The target is the small ribosomal subunit protein bS6 from Caldilineaceae: MEGAEAREYELVYILQPELNDDSINSFDTRLCDAIAAQGGADIVTEAWGKRNLAYPIKRYFEGYYILHRFQMPSNGTEEVERVLRFSEDVVRYLLMRSED

The starting design is a helical minibinder of 65 residues: MSKEREKEIEKLVKELAKVMVKNAPDLSESELRIEFLLIAKDVGIDAELFLKKAIKFFKKAKAAQ

Backbone model:
Amino acid sequence: MEGAEAREYELVYILQPELNDDSINSFDTRLCDAIAAQGGADIVTEAWGKRNLAYPIKRYFEGYYILHRFQMPSNGTEEVERVLRFSEDVVRYLLMRSED
Amino acid sequence: MSKEREKEIEKLVKELAKVMVKNAPDLSESELRIEFLLIAKDVGIDAELFLKKAIKFFKKAKAAQ
Repeated sequence: MEGAEAREYELVYILQPELNDDSINSFDTRLCDAIAAQGGADIVTEAWGKRNLAYPIKRYFEGYYILHRFQMPSNGTEEVERVLRFSEDVVRYLLMRSED
Repeated sequence: MSKEREKEIEKLVKELAKVMVKNAPDLSESELRIEFLLIAKDVGIDAELFLKKAIKFFKKAKAAQ
């Protein structure tokens, strides 16, 4: 596909704290597959694990933090965000383009 | 942005900084950035402006302890 240039992205998302490891891994695999399907590459992952939220979000005082950095054409961001928004287990997320 | 909204944002940032220093005083700078950016998205505030103010007030509140 011509016209879409790869950019570096940083994604942080938080999963609700009642998920077991299999559910966390299954969602993360589905999310990474979606990134790859959009032309994403070089995915670097930092799983911070279950952490207390620095500011509680409604009924949650903790959650599972996962960070990804990756390269992806800029036209893929909408689909990646759709995957995150569609999941009831995602408490919060932020997809941003790296400035470096 | 109106001056009234800017004052409301600054008040919010000061309160959040105090809460975060209390609850998580040892957050690294990268962790602080992530936490404040998540809040900025949730409340619909310009992330760049919010982050500058939030980190500034966090450091001030921590130094006052």

The site on bS6 spans a sheet and a neighboring loop. The strands present hydrophobic and aromatic side chains, including Val12, Trp48, Tyr65, Leu94 and Met96, alongside the charged Glu46, Arg51 and Arg92. The loop runs from Leu53 to Ile57 and includes Ala54 and Tyr55. All structures and binding effects described here are computed, not measured. Each variant is built on the baseline, meaning the best design so far, and compared with it.

What happens with Ile34 to Tyr, in the binder's second helix? The starting design has no reliable placement on the target, so the contacts of its residues are unknown. The calculation rates this variant about the same. Tyr34 is modelled hydrogen bonding to the target's Glu10 and Arg69 and resting against Val12, Trp48, Leu67 and Met96. These plausible contacts bring no predicted advantage, and Ile34 stays.

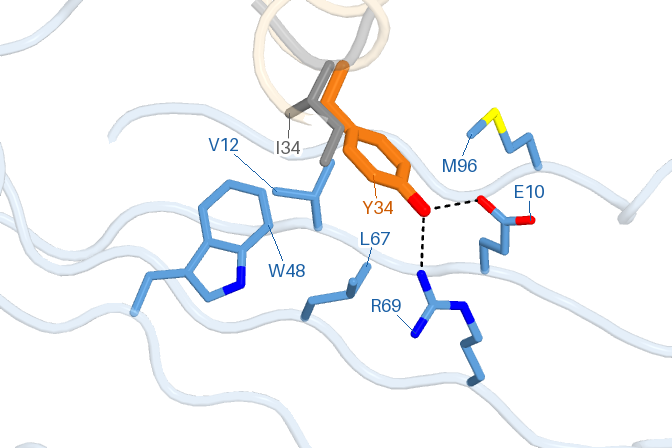
Ile34 to Tyr, with the old side chain in gray, the new one in orange, and target residues including Glu10, Trp48 and Arg69 in blue. Dashes in these pictures mark polar contacts in a single prediction; the description keeps to bonds found in a majority of the models.

How does Leu38 to Val, a turn further along the helix, compare? It is disfavored by the calculation. Valine is shorter and less suited to a helix, either of which might matter, but there is no dependable model of the complex to check against.

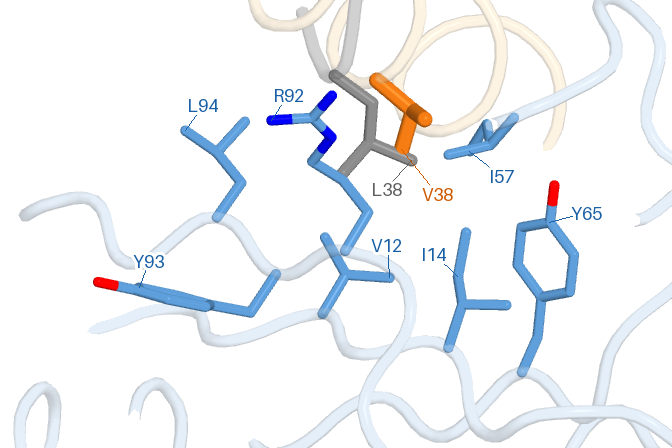
Leu38 to Val, with target residues including Val12, Arg92, Tyr93 and Leu94.

What about Leu27 to Ser, in the loop between the binder's first two helices? Predicted binding is essentially unchanged. With a small polar side chain in place of a hydrophobic one, the binder's position remains uncertain.

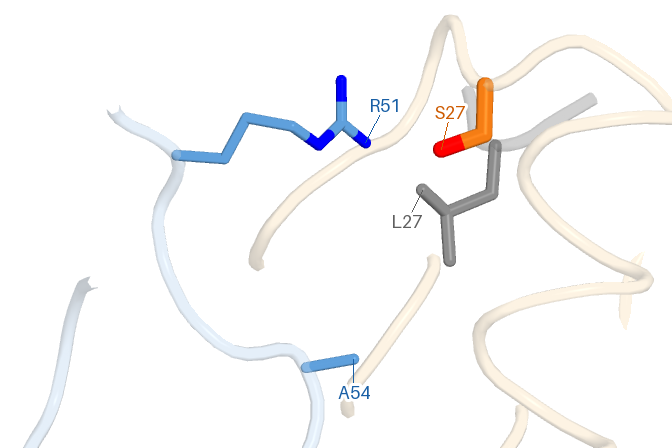
Leu27 to Ser, shown with the target's Arg51 and Ala54.

Does Val19 to Ala, in the first helix, make a difference? The calculation is about neutral. Trimming this side chain leaves the binder without a settled position, so the result says little about what valine could contribute in a well-placed design.

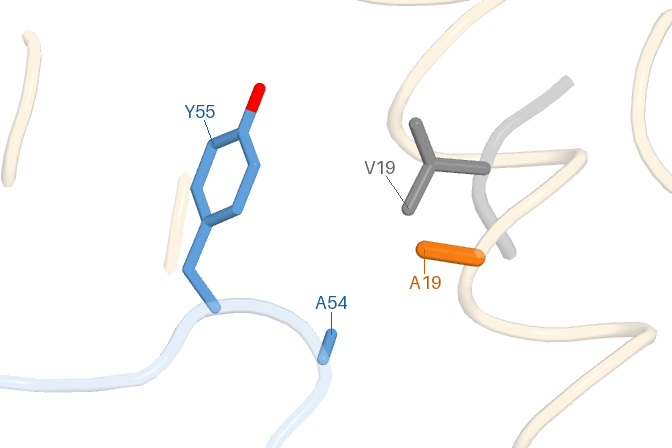
Val19 to Ala, shown with the target's Ala54 and Tyr55.

What does Lys41 to Ile do in the second helix? This replacement is a predicted loss. It trades a flexible, positively charged side chain for a branched hydrophobic one, but no trustworthy contacts are available to explain the result.

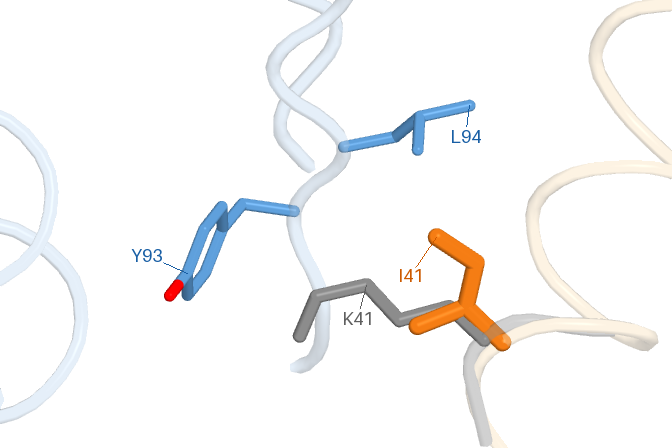
Lys41 to Ile, with Tyr93 and Leu94 of the target.

How does Glu35 to Ala fare, midway along the same helix? It is predicted to weaken binding. The placement is still unresolved, so it is only an inference that glutamate's reach or polar tip offers something alanine lacks.

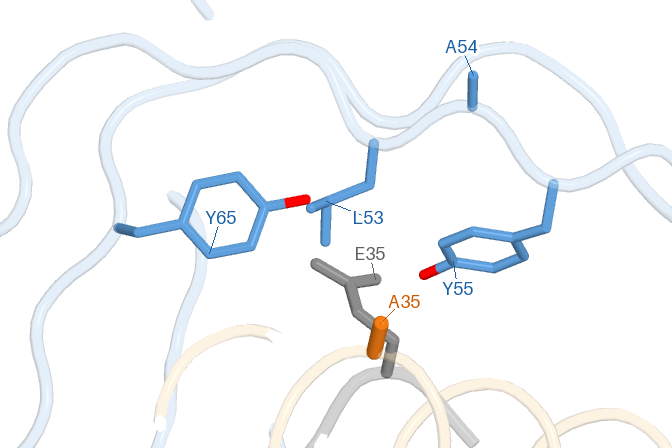
Glu35 to Ala, with the target's Leu53, Ala54, Tyr55 and Tyr65.

What if the second helix takes Glu31 to Leu, Leu37 to Ser and Ile39 to Gln together? The combination is computed to be unfavorable, and the starting design remains the baseline. The replacements rearrange the helix's polar and hydrophobic surfaces without yielding a credible complex, and their effects cannot be separated.

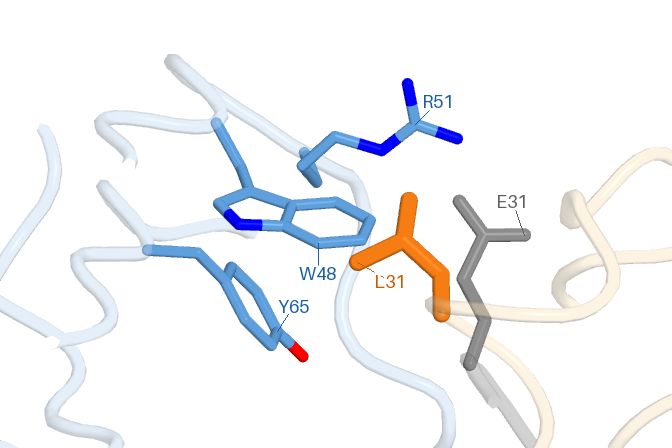
Glu31 to Leu, with the target's Trp48, Arg51 and Tyr65.

What comes of combining Leu16 to Ile in the first helix with Ser30 to Arg and Val43 to Phe in the second? The result is a large predicted gain, and all three replacements enter the baseline. The binder now has a defined position. Its Ile16 and Phe43 both lie against the target's Tyr55, while Arg30 forms salt bridges with the target's Glu10 and Glu46, despite the like charge of target Arg69 nearby. Hydrophobic packing at one end of the second helix and charge pairing at the other may together anchor the binder, though no single replacement can take the credit.

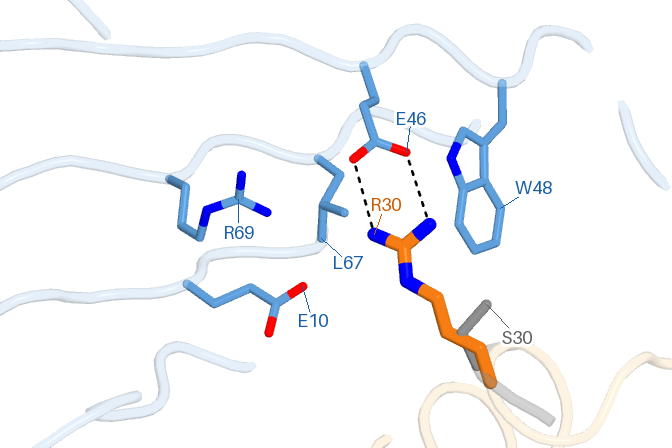
Ser30 to Arg, with target residues including Glu10, Glu46 and Arg69.

How does this baseline respond to Ala24 to Phe, Glu35 to Trp and Ile39 to Phe? Ala24, in the binder's loop, touches the target's Ala54. Glu35 lies against target Ala54 and Tyr65, hydrogen bonding to the latter, and Ile39 meets target Tyr55. The calculation strongly disfavors the variant, which can no longer be placed reliably. Three larger side chains may be more than the space beside the target's loop can hold.

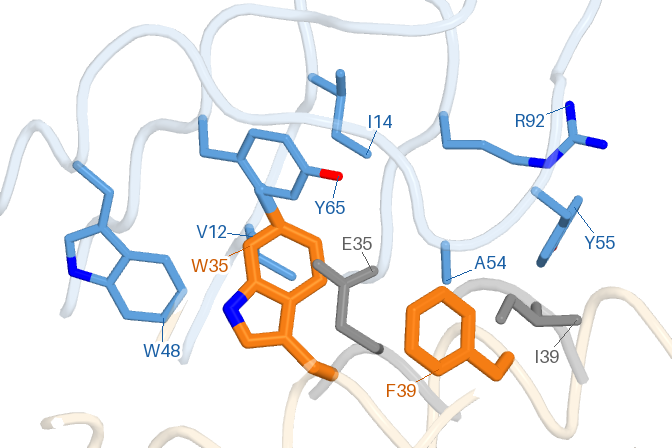
Glu35 to Trp and Ile39 to Phe, with target residues including Ala54, Tyr55 and Tyr65.

And Glu35 to Trp alone, changing just the residue that meets the target's Ala54 and Tyr65? This is a large predicted loss. Tryptophan keeps those partners, including a hydrogen bond to Tyr65, and also reaches the target's Ile14, Leu53 and Ile57. Elsewhere, however, the binder's Lys41 stops packing against target Tyr93, so the bulky ring may be shifting the helix. Since alanine is also disfavored here, the position seems to suit glutamate's combination of size and polarity.

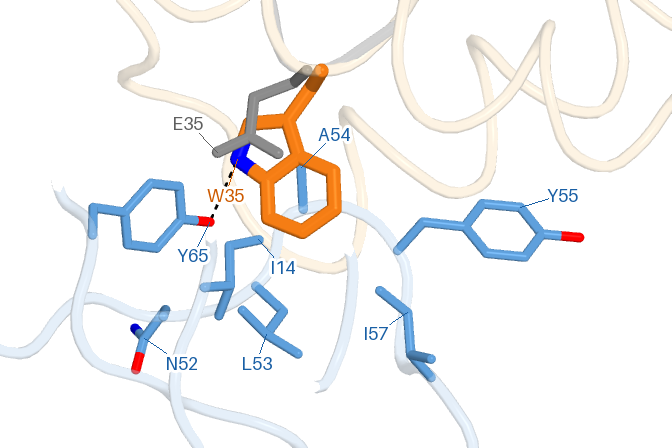
Glu35 to Trp, with target residues including Ile14, Leu53, Ala54, Ile57 and Tyr65.

What is the effect of Met20 to Gln, where the first helix rests on the target's Ala54? Binding is predicted to weaken sharply. Glutamine is similar in length but only grazes Ala54. Its polar amide is probably a poor substitute for methionine beside an alanine, whose side chain offers only nonpolar contact.

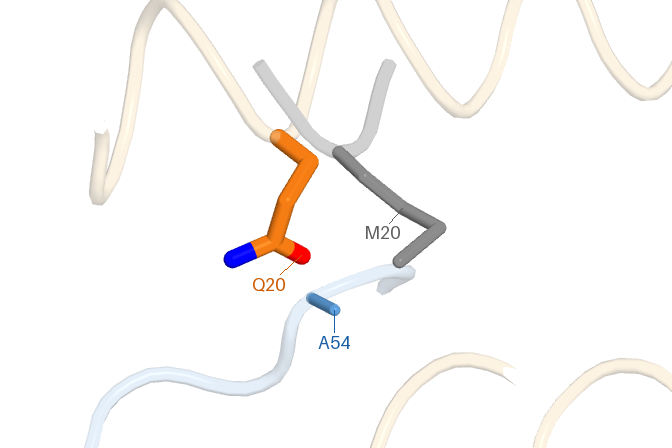
Met20 to Gln, with the target's Ala54.

Where do Ile16 to Trp, Arg33 to Val and Leu38 to Gln lead? In the baseline, Ile16 contacts target Tyr55, Arg33 in the second helix just brushes target Met96, and Leu38 sits among the target's Val12, Arg92, Tyr93 and Leu94. The set is computed to be highly unfavorable, and the binder loses its defined position. Crowding at position 16 and a polar group in the leucine's place are both plausible causes, but this variant isolates neither.

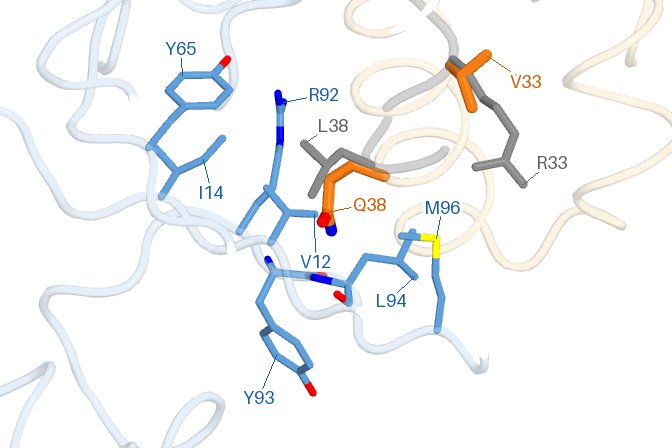
Leu38 to Gln and Arg33 to Val, overlaid on the baseline's pose, with target residues including Val12, Leu94 and Met96.

How do Arg30 to Tyr, Ile39 to Thr and Lys41 to Ala fare together? Arg30 pairs with the target's Glu10 and Glu46, and Ile39 touches its Tyr55. Lys41 lies along target Tyr93 and Leu94, with a hydrogen bond to the Tyr93 backbone. The variant is disfavored by the calculation. Tyr30 hydrogen bonds to target Glu10 and meets Trp48 and Leu67, but cannot form salt bridges. Thr39 and Ala41 hardly reach the target, so the tyrosine's contacts probably fall short of replacing what the three positions give up.

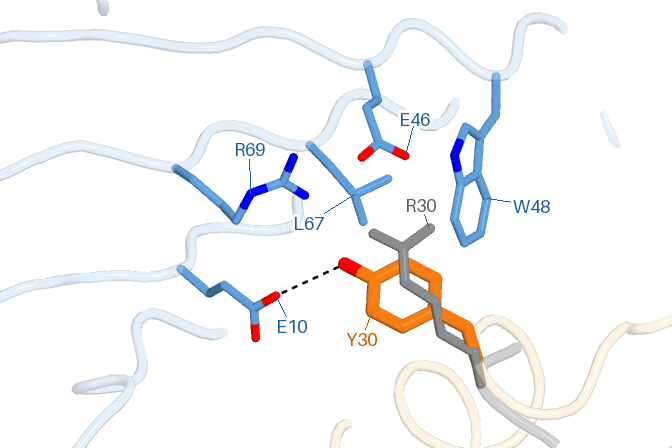
Arg30 to Tyr, with target residues including Glu10, Glu46, Trp48 and Leu67.

What does Ile39 to Met do at the contact with the target's Tyr55? It produces a predicted loss. Methionine still lies against that ring, so the contacts alone do not explain the difference. The more rigid, branched isoleucine may fit with less cost in lost motion.

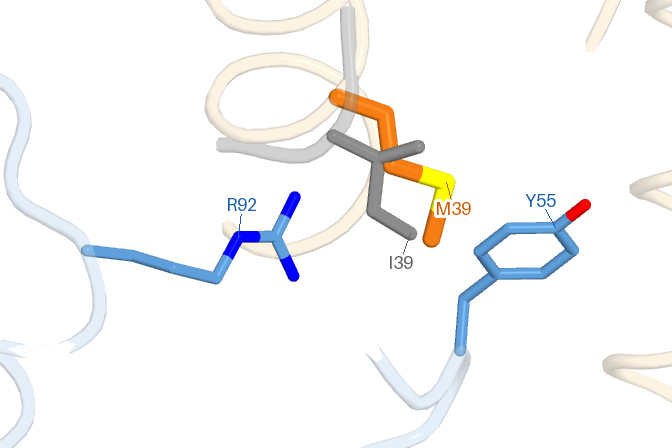
Ile39 to Met, with the target's Tyr55 and Arg92.

What about Ile16 to Glu, where the first helix meets the same target tyrosine? This is computed to be unfavorable. Glu16 still touches Tyr55, but the binder's Leu38 loses contact with target Leu94. A carboxylate is costly to shield from water, and placing one in this hydrophobic cluster may disturb the fit further along the interface.

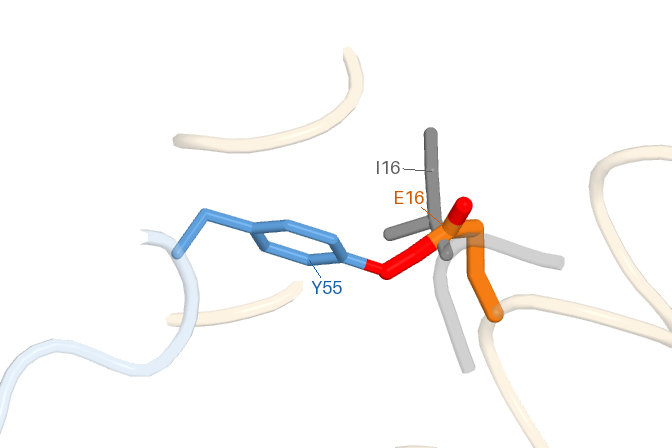
Ile16 to Glu, with the target's Tyr55.

How does Leu37 to Arg compare, at a second-helix position that rests on the target's Leu94 and Met96? It is predicted to strengthen binding, and Arg37 joins the baseline. Arginine packs against Met96, while elsewhere the binder's Arg30 loses its salt bridge to target Glu10. These contacts do not readily explain the gain. One possibility is that arginine's long stem supplies the packing while its charged tip stays in water.

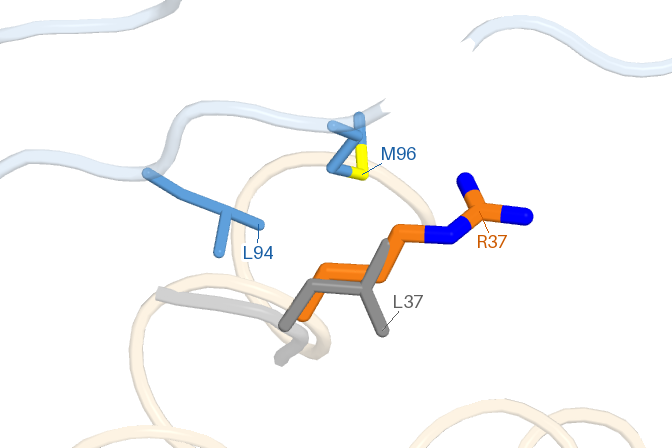
Leu37 to Arg, with the target's Leu94 and Met96.

What happens with Phe58 to Tyr, at a third-helix position with no persistent target contact? The replacement is favored by the calculation and is carried forward. Tyr58 makes no lasting contact either, but a backbone hydrogen bond appears between the binder's Asn23 and the target's Asn52. The effect is presumably indirect, perhaps a small adjustment in how the helices sit together.

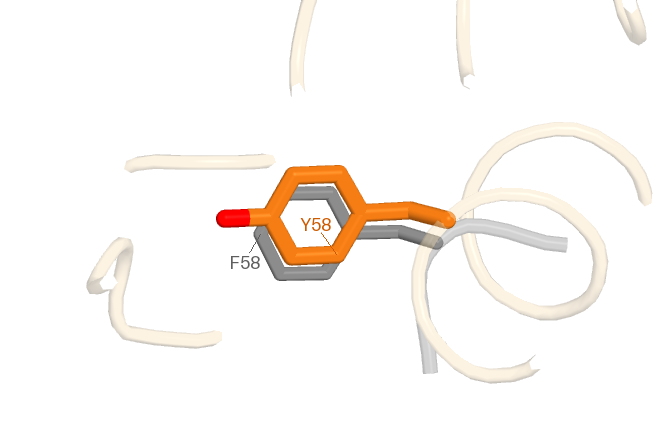
Phe58 to Tyr, with no target residue close enough to be drawn.

What follows from Glu29 to Lys, Glu31 to Asp and Glu35 to Phe, all in the second helix? Glu29 has no regular partner on the target, Glu31 lies on target Trp48 and pairs with Arg51, and Glu35 meets target Ala54 and Tyr65. The predicted loss is large, and the binder's placement becomes uncertain. Aspartate may be too short to keep the salt bridge, and phenylalanine may pose the same problem of bulk as tryptophan at position 35, though the causes cannot be untangled here.

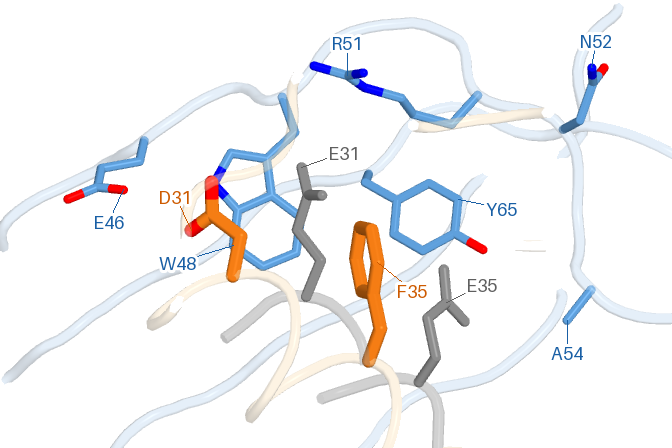
Glu31 to Asp and Glu35 to Phe, with target residues including Trp48, Arg51, Ala54 and Tyr65.

Does Asp42 to Glu matter, where the second helix forms a salt bridge with the target's Arg92? The calculation finds little difference, so the baseline keeps Asp42. Glutamate preserves the bridge and also touches target Ile57, suggesting that either length of acidic side chain can serve.

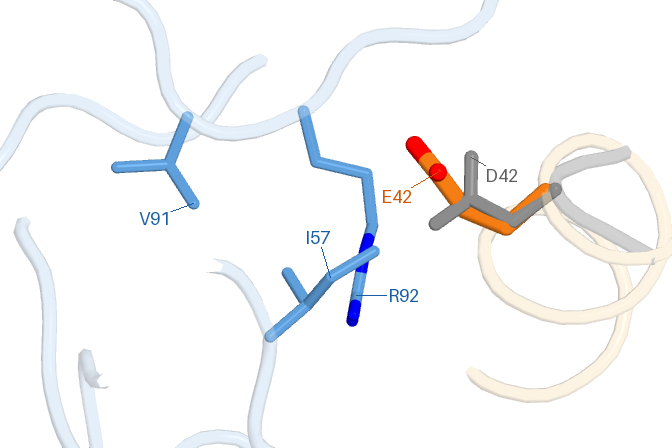
Asp42 to Glu, with the target's Ile57, Val91 and Arg92.

The best design overall carries Leu16 to Ile, Ser30 to Arg, Leu37 to Arg, Val43 to Phe and Phe58 to Tyr. It shows a large predicted gain over the start, and its interface is modelled with confidence.

Its sequence is: MSKEREKEIEKLVKEIAKVMVKNAPDLSERELRIEFRLIAKDFGIDAELFLKKAIKFYKKAKAAQ

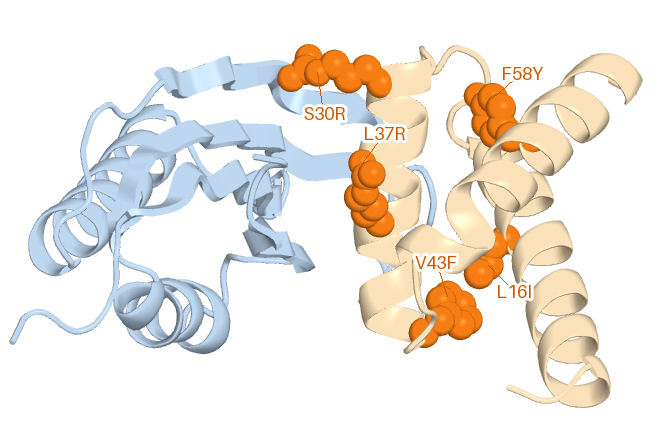
The whole final complex, with the target in pale blue, the binder in pale orange, and side chains that differ from the start as orange spheres.

Against this target, the predictions favor a binder that surrounds the loop with hydrophobic side chains and lays a helix across the sheet. At the loop, the binder's Ile16, Val19, Ile39 and Phe43 gather around target Tyr55, while its Met20, Asn23 and Ala24 cover target Ala54, with Asn23 adding hydrogen bonds. On the sheet, the binder's Ile34 and Leu38 supply nonpolar packing over the target's Val12, Trp48 and Leu94. Arginine is preferred to leucine at binder position 37, beside target Met96, and tyrosine to phenylalanine at position 58, away from the interface.

Around that packing, the favored design matches charges and hydrogen bonds. Its Arg30, Glu31 and Asp42 pair with the target's Glu46, Arg51 and Arg92 respectively, and glutamate does about as well at position 42. Its Glu35 hydrogen bonds to target Tyr65, and its Lys41 to the backbone of target Tyr93.

The predictions argue against glutamate at binder position 16, glutamine at 20, alanine or tryptophan at 35, valine at 38, methionine at 39 and isoleucine at 41. They also give no reason to add bulk simply to touch more of the target, favoring instead side chains whose size and polarity suit the surface they face.